# Editing a nanobody against a PIN domain protein

We begin with a 112-residue nanobody that sits against a mostly helical face of its target, a PIN domain-containing protein from Methanobacteriaceae. It touches that face with all three CDR loops and part of its framework.

Here is the target: MIFIDASFIIALVLEKDEFHEKAVKLLSNIMTEDKIITMPMVVETINLIGSCNGGKVGVKIYEYIKDNYTIINYDKLLDESIIHFLKYDGTLSLADSTAVNVMKNQGISEIYSFDSDFDKVDGIIRVH

And here is the starting nanobody: EVQLVESGGGLVQAGGSLRLSCVASGITIISRTMAWYRQPPGNERDWVATIDDVFIVYADSVKGRFTVSRDNAKNTLYLQMNSLEPEDTATYYCWDSKKKIWGQGTLVTVSS

Here is the predicted structure of the unmutated complex.
Amino acid sequence: MIFIDASFIIALVLEKDEFHEKAVKLLSNIMTEDKIITMPMVVETINLIGSCNGGKVGVKIYEYIKDNYTIINYDKLLDESIIHFLKYDGTLSLADSTAVNVMKNQGISEIYSFDSDFDKVDGIIRVH
Amino acid sequence: EVQLVESGGGLVQAGGSLRLSCVASGITIISRTMAWYRQPPGNERDWVATIDDVFIVYADSVKGRFTVSRDNAKNTLYLQMNSLEPEDTATYYCWDSKKKIWGQGTLVTVSS
């Protein structure tokens, strides 16, 4: 199991993204792996894509995520995650804090991300 | 029951072309993430290409020579292989990401 951040998905699906070539290379190594993302991070990803590239593209990326990723969502997710949000004084978004929470709870050590903000989190290895 | 059946493999001379087909049943391939893989003799499966509605991506070793496409009316995924090299010799598999299923494979042999 590996965790996938919004920045990785954006880089993969947008050919002109600065990190597109890196995302394609990393995807080739993990294509058949169980890829984990949280529902708040899906919402953040789709909102960003929709605002920048239009709603039709946003819907297509949502369908891609739904078919290729295990989306984690449960009643206490935000209640558990707010502790990490506070620990880093809001320098990780609440959505990013849900990633940290799920990774720690499920023993996932690797996050595929081009966002260096995850580098400050103990016990997490950012793959970029 | 979901099945993927590859066909179109065979013996071809270096520099030649071949088109592989993957016919899906039990699923509709529209808007699905699907991929081609290949397994050279005595080696692990290698990723070749992935197609989705939002992107199409290729391994560096085949970029510019291979083209993945699909015909939704025929429920078929294609791999057009041009400028074939002996190193392209492998059993080629299609894969569906959502069901996590493989086809049975079709053998491609490229002779020099």

Every structure and binding effect we discuss is predicted by computer, and none is measured in a laboratory. Numbering is sequential along each chain, without an antibody scheme.

One part of the interface is largely hydrophobic. In CDR2, F55 rests against target L12, V13 and Y64, V54 against target K60 and I61, V57 against target V24, and T50 against target M31. Nanobody Y37, W47, W95 and W102 cover target V24, S28, M31 and T32. The other part is more polar. Nanobody T33 and S97 hydrogen-bond to target N68, nanobody K98 forms a salt bridge with target D67, and nanobody D52 lies against target Y64.

Each round edits the best design so far, which we call the parent sequence.

## Round 1: T33->G, D53->L and F55->Y

Together, T33->G in CDR1 and D53->L and F55->Y in CDR2 give a large predicted loss. The variant cannot be placed reliably, so we reason from the old contacts. Glycine removes the hydroxyl available to target N68, while tyrosine brings one toward the greasy target residues L12 and V13. Either could be costly. Nanobody D53 only grazes target K60, but we cannot clear that edit either.

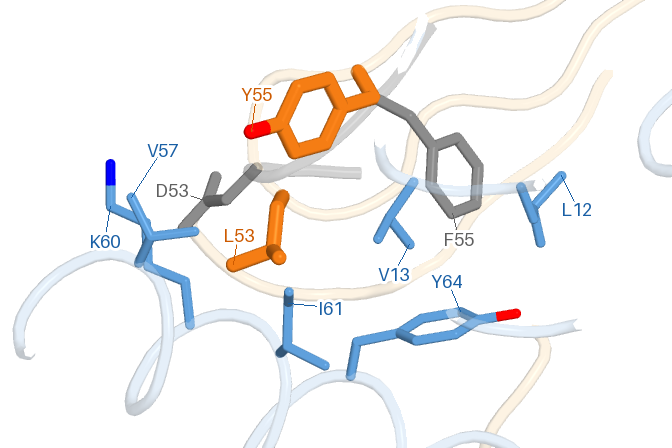
F55->Y and D53->L are laid onto the parent's pose near target L12, V13, K60 and Y64, with old side chains gray, new ones orange and target residues blue. In every panel, a dashed line is a polar contact in that particular model; the text follows the consensus of the predictions, so the two can differ.

## Round 2: T33->L, V54->T and Y58->F

T33->L, V54->T and Y58->F also produce a large predicted loss, with no dependable pose. Leucine's side chain cannot hydrogen-bond to target N68, and threonine adds polarity where valine meets target K60 and I61. Nanobody Y58 merely brushes target V24. The individual effects cannot be separated.

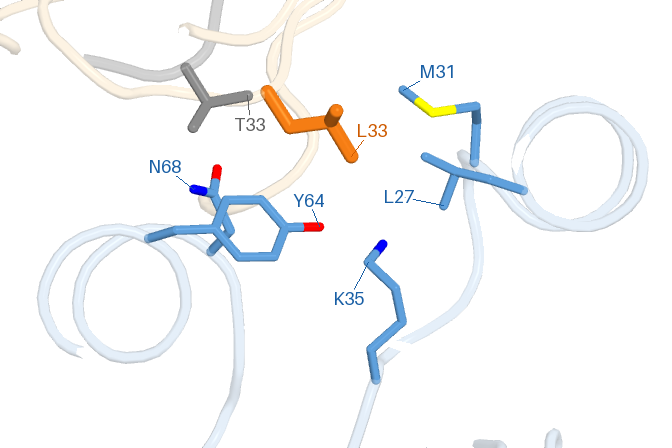
T33->L is shown with target L27, M31, K35, Y64 and N68.

## Round 3: K98->Y

The single CDR3 edit K98->Y brings a large predicted loss. Lysine lies along target D67 and pairs with its negative charge. Tyrosine is neutral and bulky, so the missing salt bridge plausibly explains why the nanobody's placement becomes uncertain.

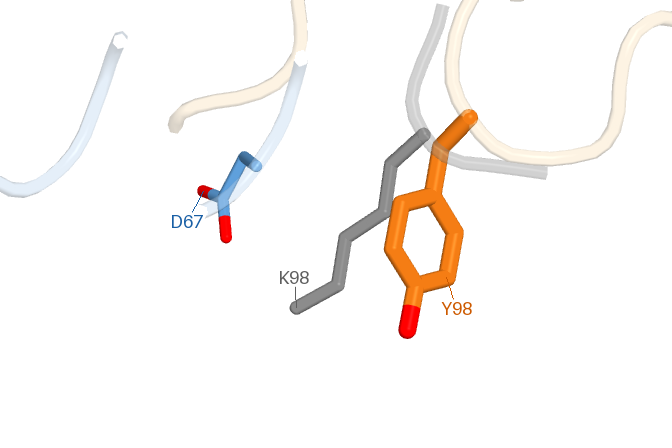
K98->Y is shown beside target D67.

## Round 4: V57->D

With V57->D in CDR2, the predicted loss is again large. Valine makes a hydrophobic contact with target V24, and a carboxylate there would probably shed water with little in return. No convincing complex emerges, and the starting design remains the parent sequence.

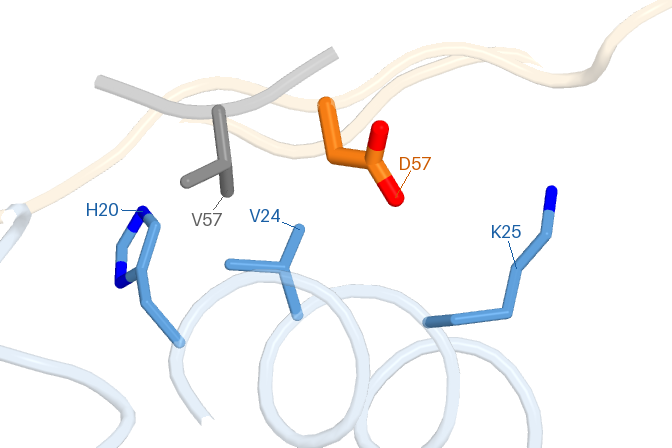
V57->D appears with target H20, V24 and K25.

## Round 5: I29->D

I29->D in CDR1 yields a predicted gain. Neither residue makes steady contact with the target, so direct contacts do not explain it. Nearby, however, nanobody R32 now rests against target E63 and D67. Perhaps aspartate favors a loop shape that presents this arginine to the acidic patch. We carry D29 forward.

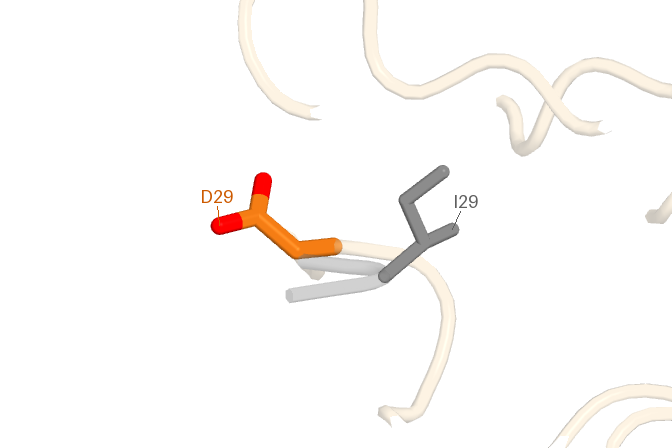
I29->D is shown with the old nanobody laid onto the new pose and no target residue close enough to draw.

## Round 6: S97->K

S97->K in CDR3 leads to a large predicted loss. Serine hydrogen-bonds to target N68 from close range. Lysine can donate hydrogen bonds too, but it may be too long for this spot, although we have no trustworthy pose to check.

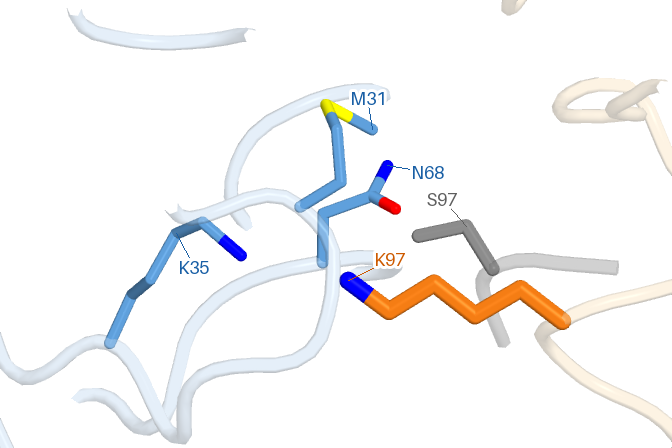
S97->K is drawn with target M31, K35 and N68.

## Round 7: S97->T

At the same position, S97->T gives a predicted loss, though a smaller one than lysine. Threonine keeps the hydrogen bond to target N68, and nanobody W47 even picks up target L27. The contacts leave this loss unexplained; possibly the added methyl group is awkward to accommodate. Serine stays.

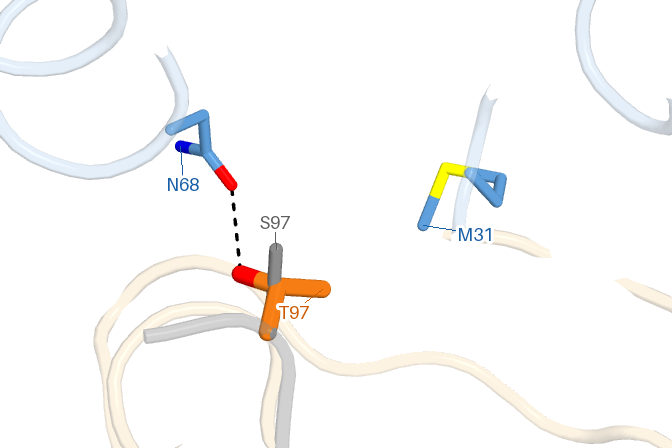
S97->T is shown near target M31 and N68.

## Round 8: R32->Y, D52->T and S97->K

Combining R32->Y, D52->T and S97->K causes a large predicted loss and leaves the pose unresolved. The edits remove the positive charge beside target E63 and D67 and change the residue against target Y64. Since S97->K already fares badly alone, we learn little about its companions.

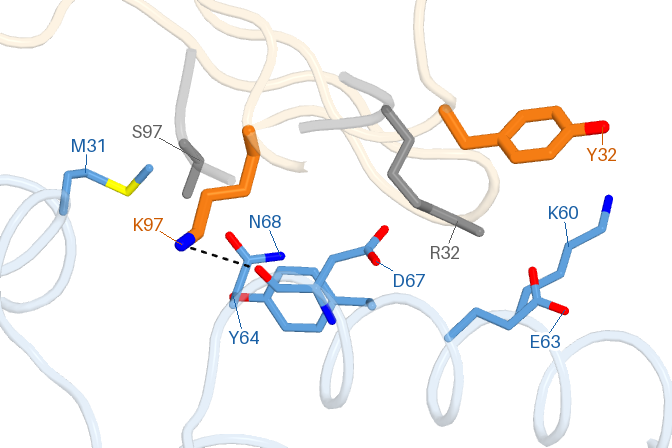
R32->Y and S97->K appear with target residues including E63, Y64, D67 and N68.

## Round 9: R32->E, D52->R and S97->L

A large predicted loss follows R32->E, D52->R and S97->L. On the old pose, glutamate would face the like charges of target E63 and D67, arginine might crowd target Y64, and leucine would offer target N68 no hydroxyl. Any of these could explain why no reliable arrangement is found.

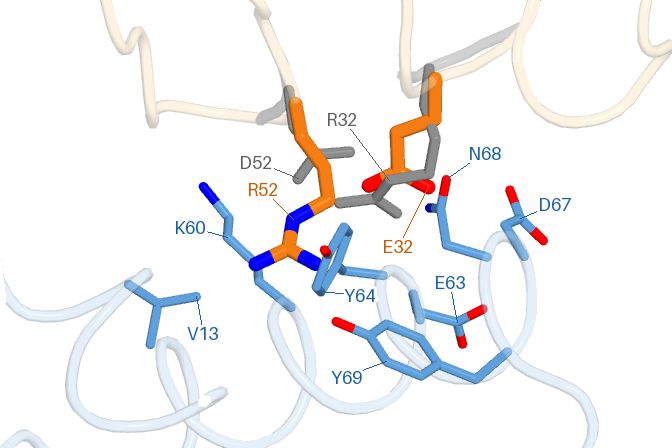
R32->E and D52->R are laid onto the parent's pose near target K60, E63, Y64 and D67.

## Round 10: R32->P, T33->S and D52->E

R32->P, T33->S and D52->E amount to a predicted loss. Serine retains the hydrogen bond to target N68 and glutamate still touches target Y64, but proline gives up target E63 and D67.

The pose also shifts. Nanobody W47 gains target L27 and M31, and nanobody D53 settles against target K60. Meanwhile, nanobody T50 leaves target M31, nanobody F55 leaves target L12, and a salt bridge between nanobody D60 and target K25 breaks. The trade appears unfavorable, though we cannot pin it on one edit.

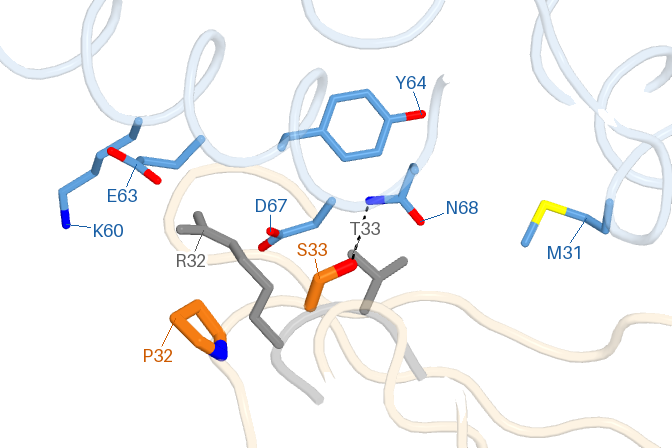
T33->S and R32->P are shown with target residues including M31, E63, D67 and N68.

## Round 11: D52->Y and Y58->I

For the CDR2 pair D52->Y and Y58->I, we see a large predicted loss and no credible pose. Tyrosine may be too big for the place aspartate occupies against target Y64. Losing the ring at position 58 could also matter, despite its faint contact with target V24.

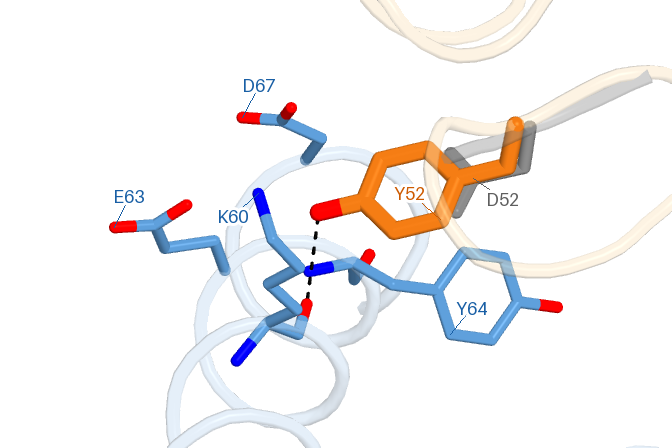
D52->Y is drawn with target K60, E63, Y64 and D67.

## Round 12: T33->K and Y58->F

T33->K with Y58->F results in a large predicted loss. A long, charged side chain replaces the compact threonine at target N68, and the placement becomes unreliable. Poor fit there is a reasonable guess, but position 58 loses its hydroxyl at the same time.

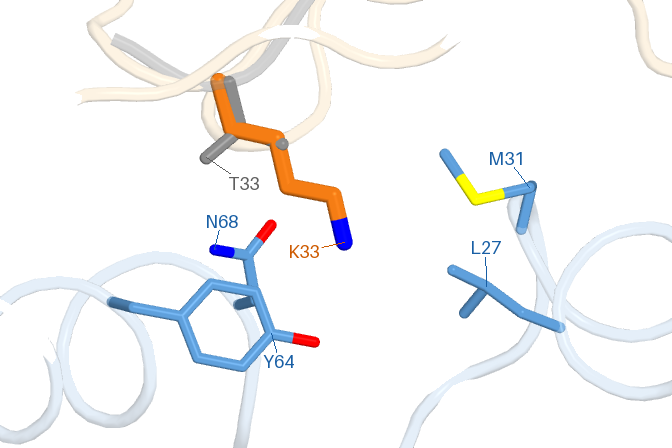
T33->K appears with target L27, M31, Y64 and N68.

## Round 13: F55->M and K100->R

F55->M in CDR2 and K100->R in CDR3 deliver a predicted gain. Methionine keeps target L12 and Y64 but lets go of target V13, while nanobody V54 picks up target V13 and Y64. Where K100 has no steady partner, arginine hydrogen-bonds to the backbone of target T32, although it approaches the like charge of target K35. Nanobody R32's contact with target D67 also becomes a salt bridge.

Methionine's flexibility may help the loop settle, and arginine's reach may secure the edge of the interface. We cannot divide the credit, and both join the parent sequence.

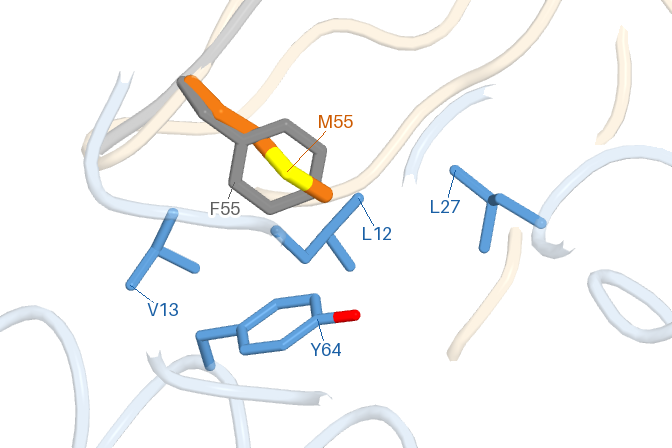
F55->M is shown among target L12, V13, L27 and Y64.

## Round 14: R32->Y and T33->L

Pairing R32->Y with T33->L produces a large predicted loss. In the parent sequence, these positions supply salt bridges to target E63 and D67 and a hydrogen bond to target N68. Tyrosine lacks the charge and leucine the hydroxyl, which probably explains why no clear pose survives.

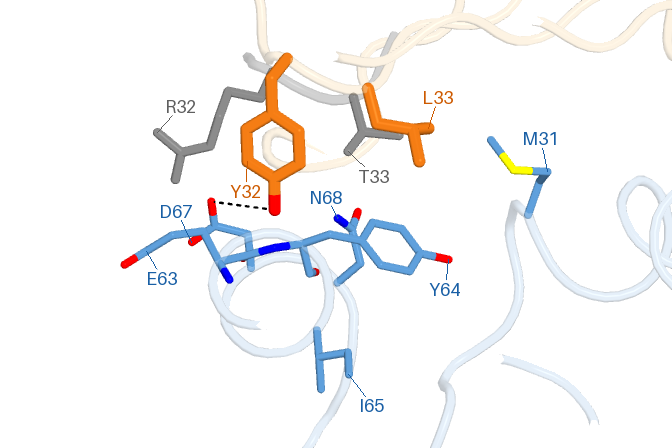
R32->Y and T33->L are drawn with target residues including E63, Y64, D67 and N68.

## Round 15: D53->T

D53->T alone comes out as a predicted loss. Both side chains only skim target K60, and nanobody W47 adds contact with target L27, so the contacts offer no clear cause. Aspartate may provide a longer-range attraction to that lysine. We keep D53.

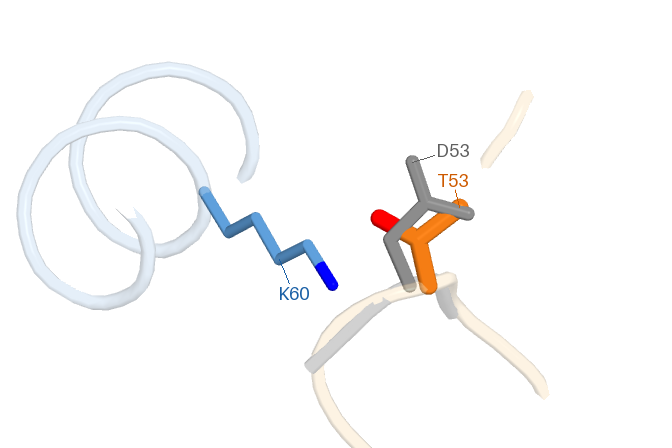
D53->T is shown beside target K60.

## Round 16: T50->M, V57->F and K99->R

T50->M and V57->F in CDR2, with K99->R in CDR3, bring a predicted gain. Methionine keeps target M31 and extends to target L27. Phenylalanine keeps target V24 and spreads across target L12, H20 and L27. Position 99 has no lasting target contact before or after.

Around them, nanobody W47 trades target V24 for L27, nanobody M55 gains target I61, and nanobody V54 releases target V13 and Y64. Fuller coverage of the hydrophobic patch is the likely benefit, though no edit is tested alone. All three are kept.

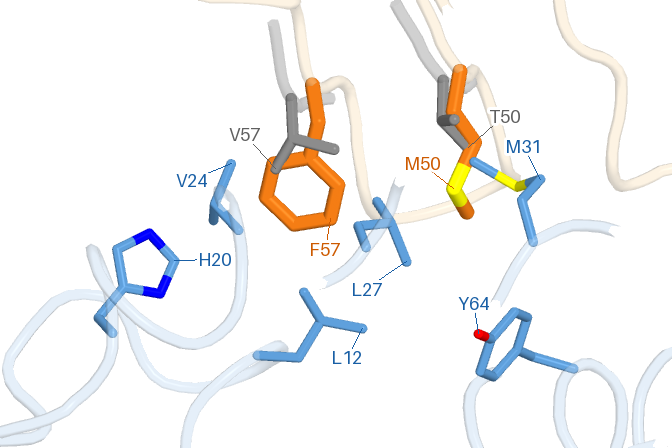
V57->F and T50->M appear with target L12, H20, V24, L27, M31 and Y64.

## The design with I29->D, T50->M, F55->M, V57->F, K99->R and K100->R

These six edits make the best design overall, with a large predicted gain over the start and a confidently modelled interface. In the final model, nanobody M55 also touches target V13, and nanobody R100 forms a salt bridge with target D34.

Here is its sequence: EVQLVESGGGLVQAGGSLRLSCVASGITDISRTMAWYRQPPGNERDWVAMIDDVMIFYADSVKGRFTVSRDNAKNTLYLQMNSLEPEDTATYYCWDSKRRIWGQGTLVTVSS

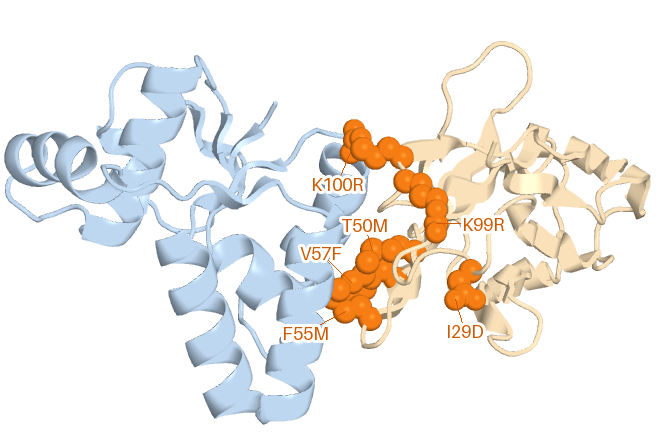
The whole final complex is shown with the target pale blue, the nanobody pale orange and the side chains that differ from the start as orange spheres.

So what does this target want from a binder? Over target L12, V13, V24, L27 and M31, the predictions favor generous hydrophobic side chains: nanobody M50, M55 and F57, supported by framework Y37 and W47. They favor positive charge at nanobody positions 32 and 98, facing the acidic patch of target E63 and D67, and small hydroxyl residues, T33 and S97, at target N68. Nanobody R100 appears to suit the target loop around T32 and D34. Aspartate is preferred to isoleucine at nanobody position 29 and to threonine at 53, despite little direct contact.

The clearest things to avoid come from single edits: aspartate at 57, tyrosine at 98, and lysine or even threonine at 97. Combined edits add more tentative warnings against removing R32 or putting bulk at 33 and 52. Overall, the predictions favor filling out the hydrophobic patch while keeping the polar partners of target N68 small and the salt bridges intact.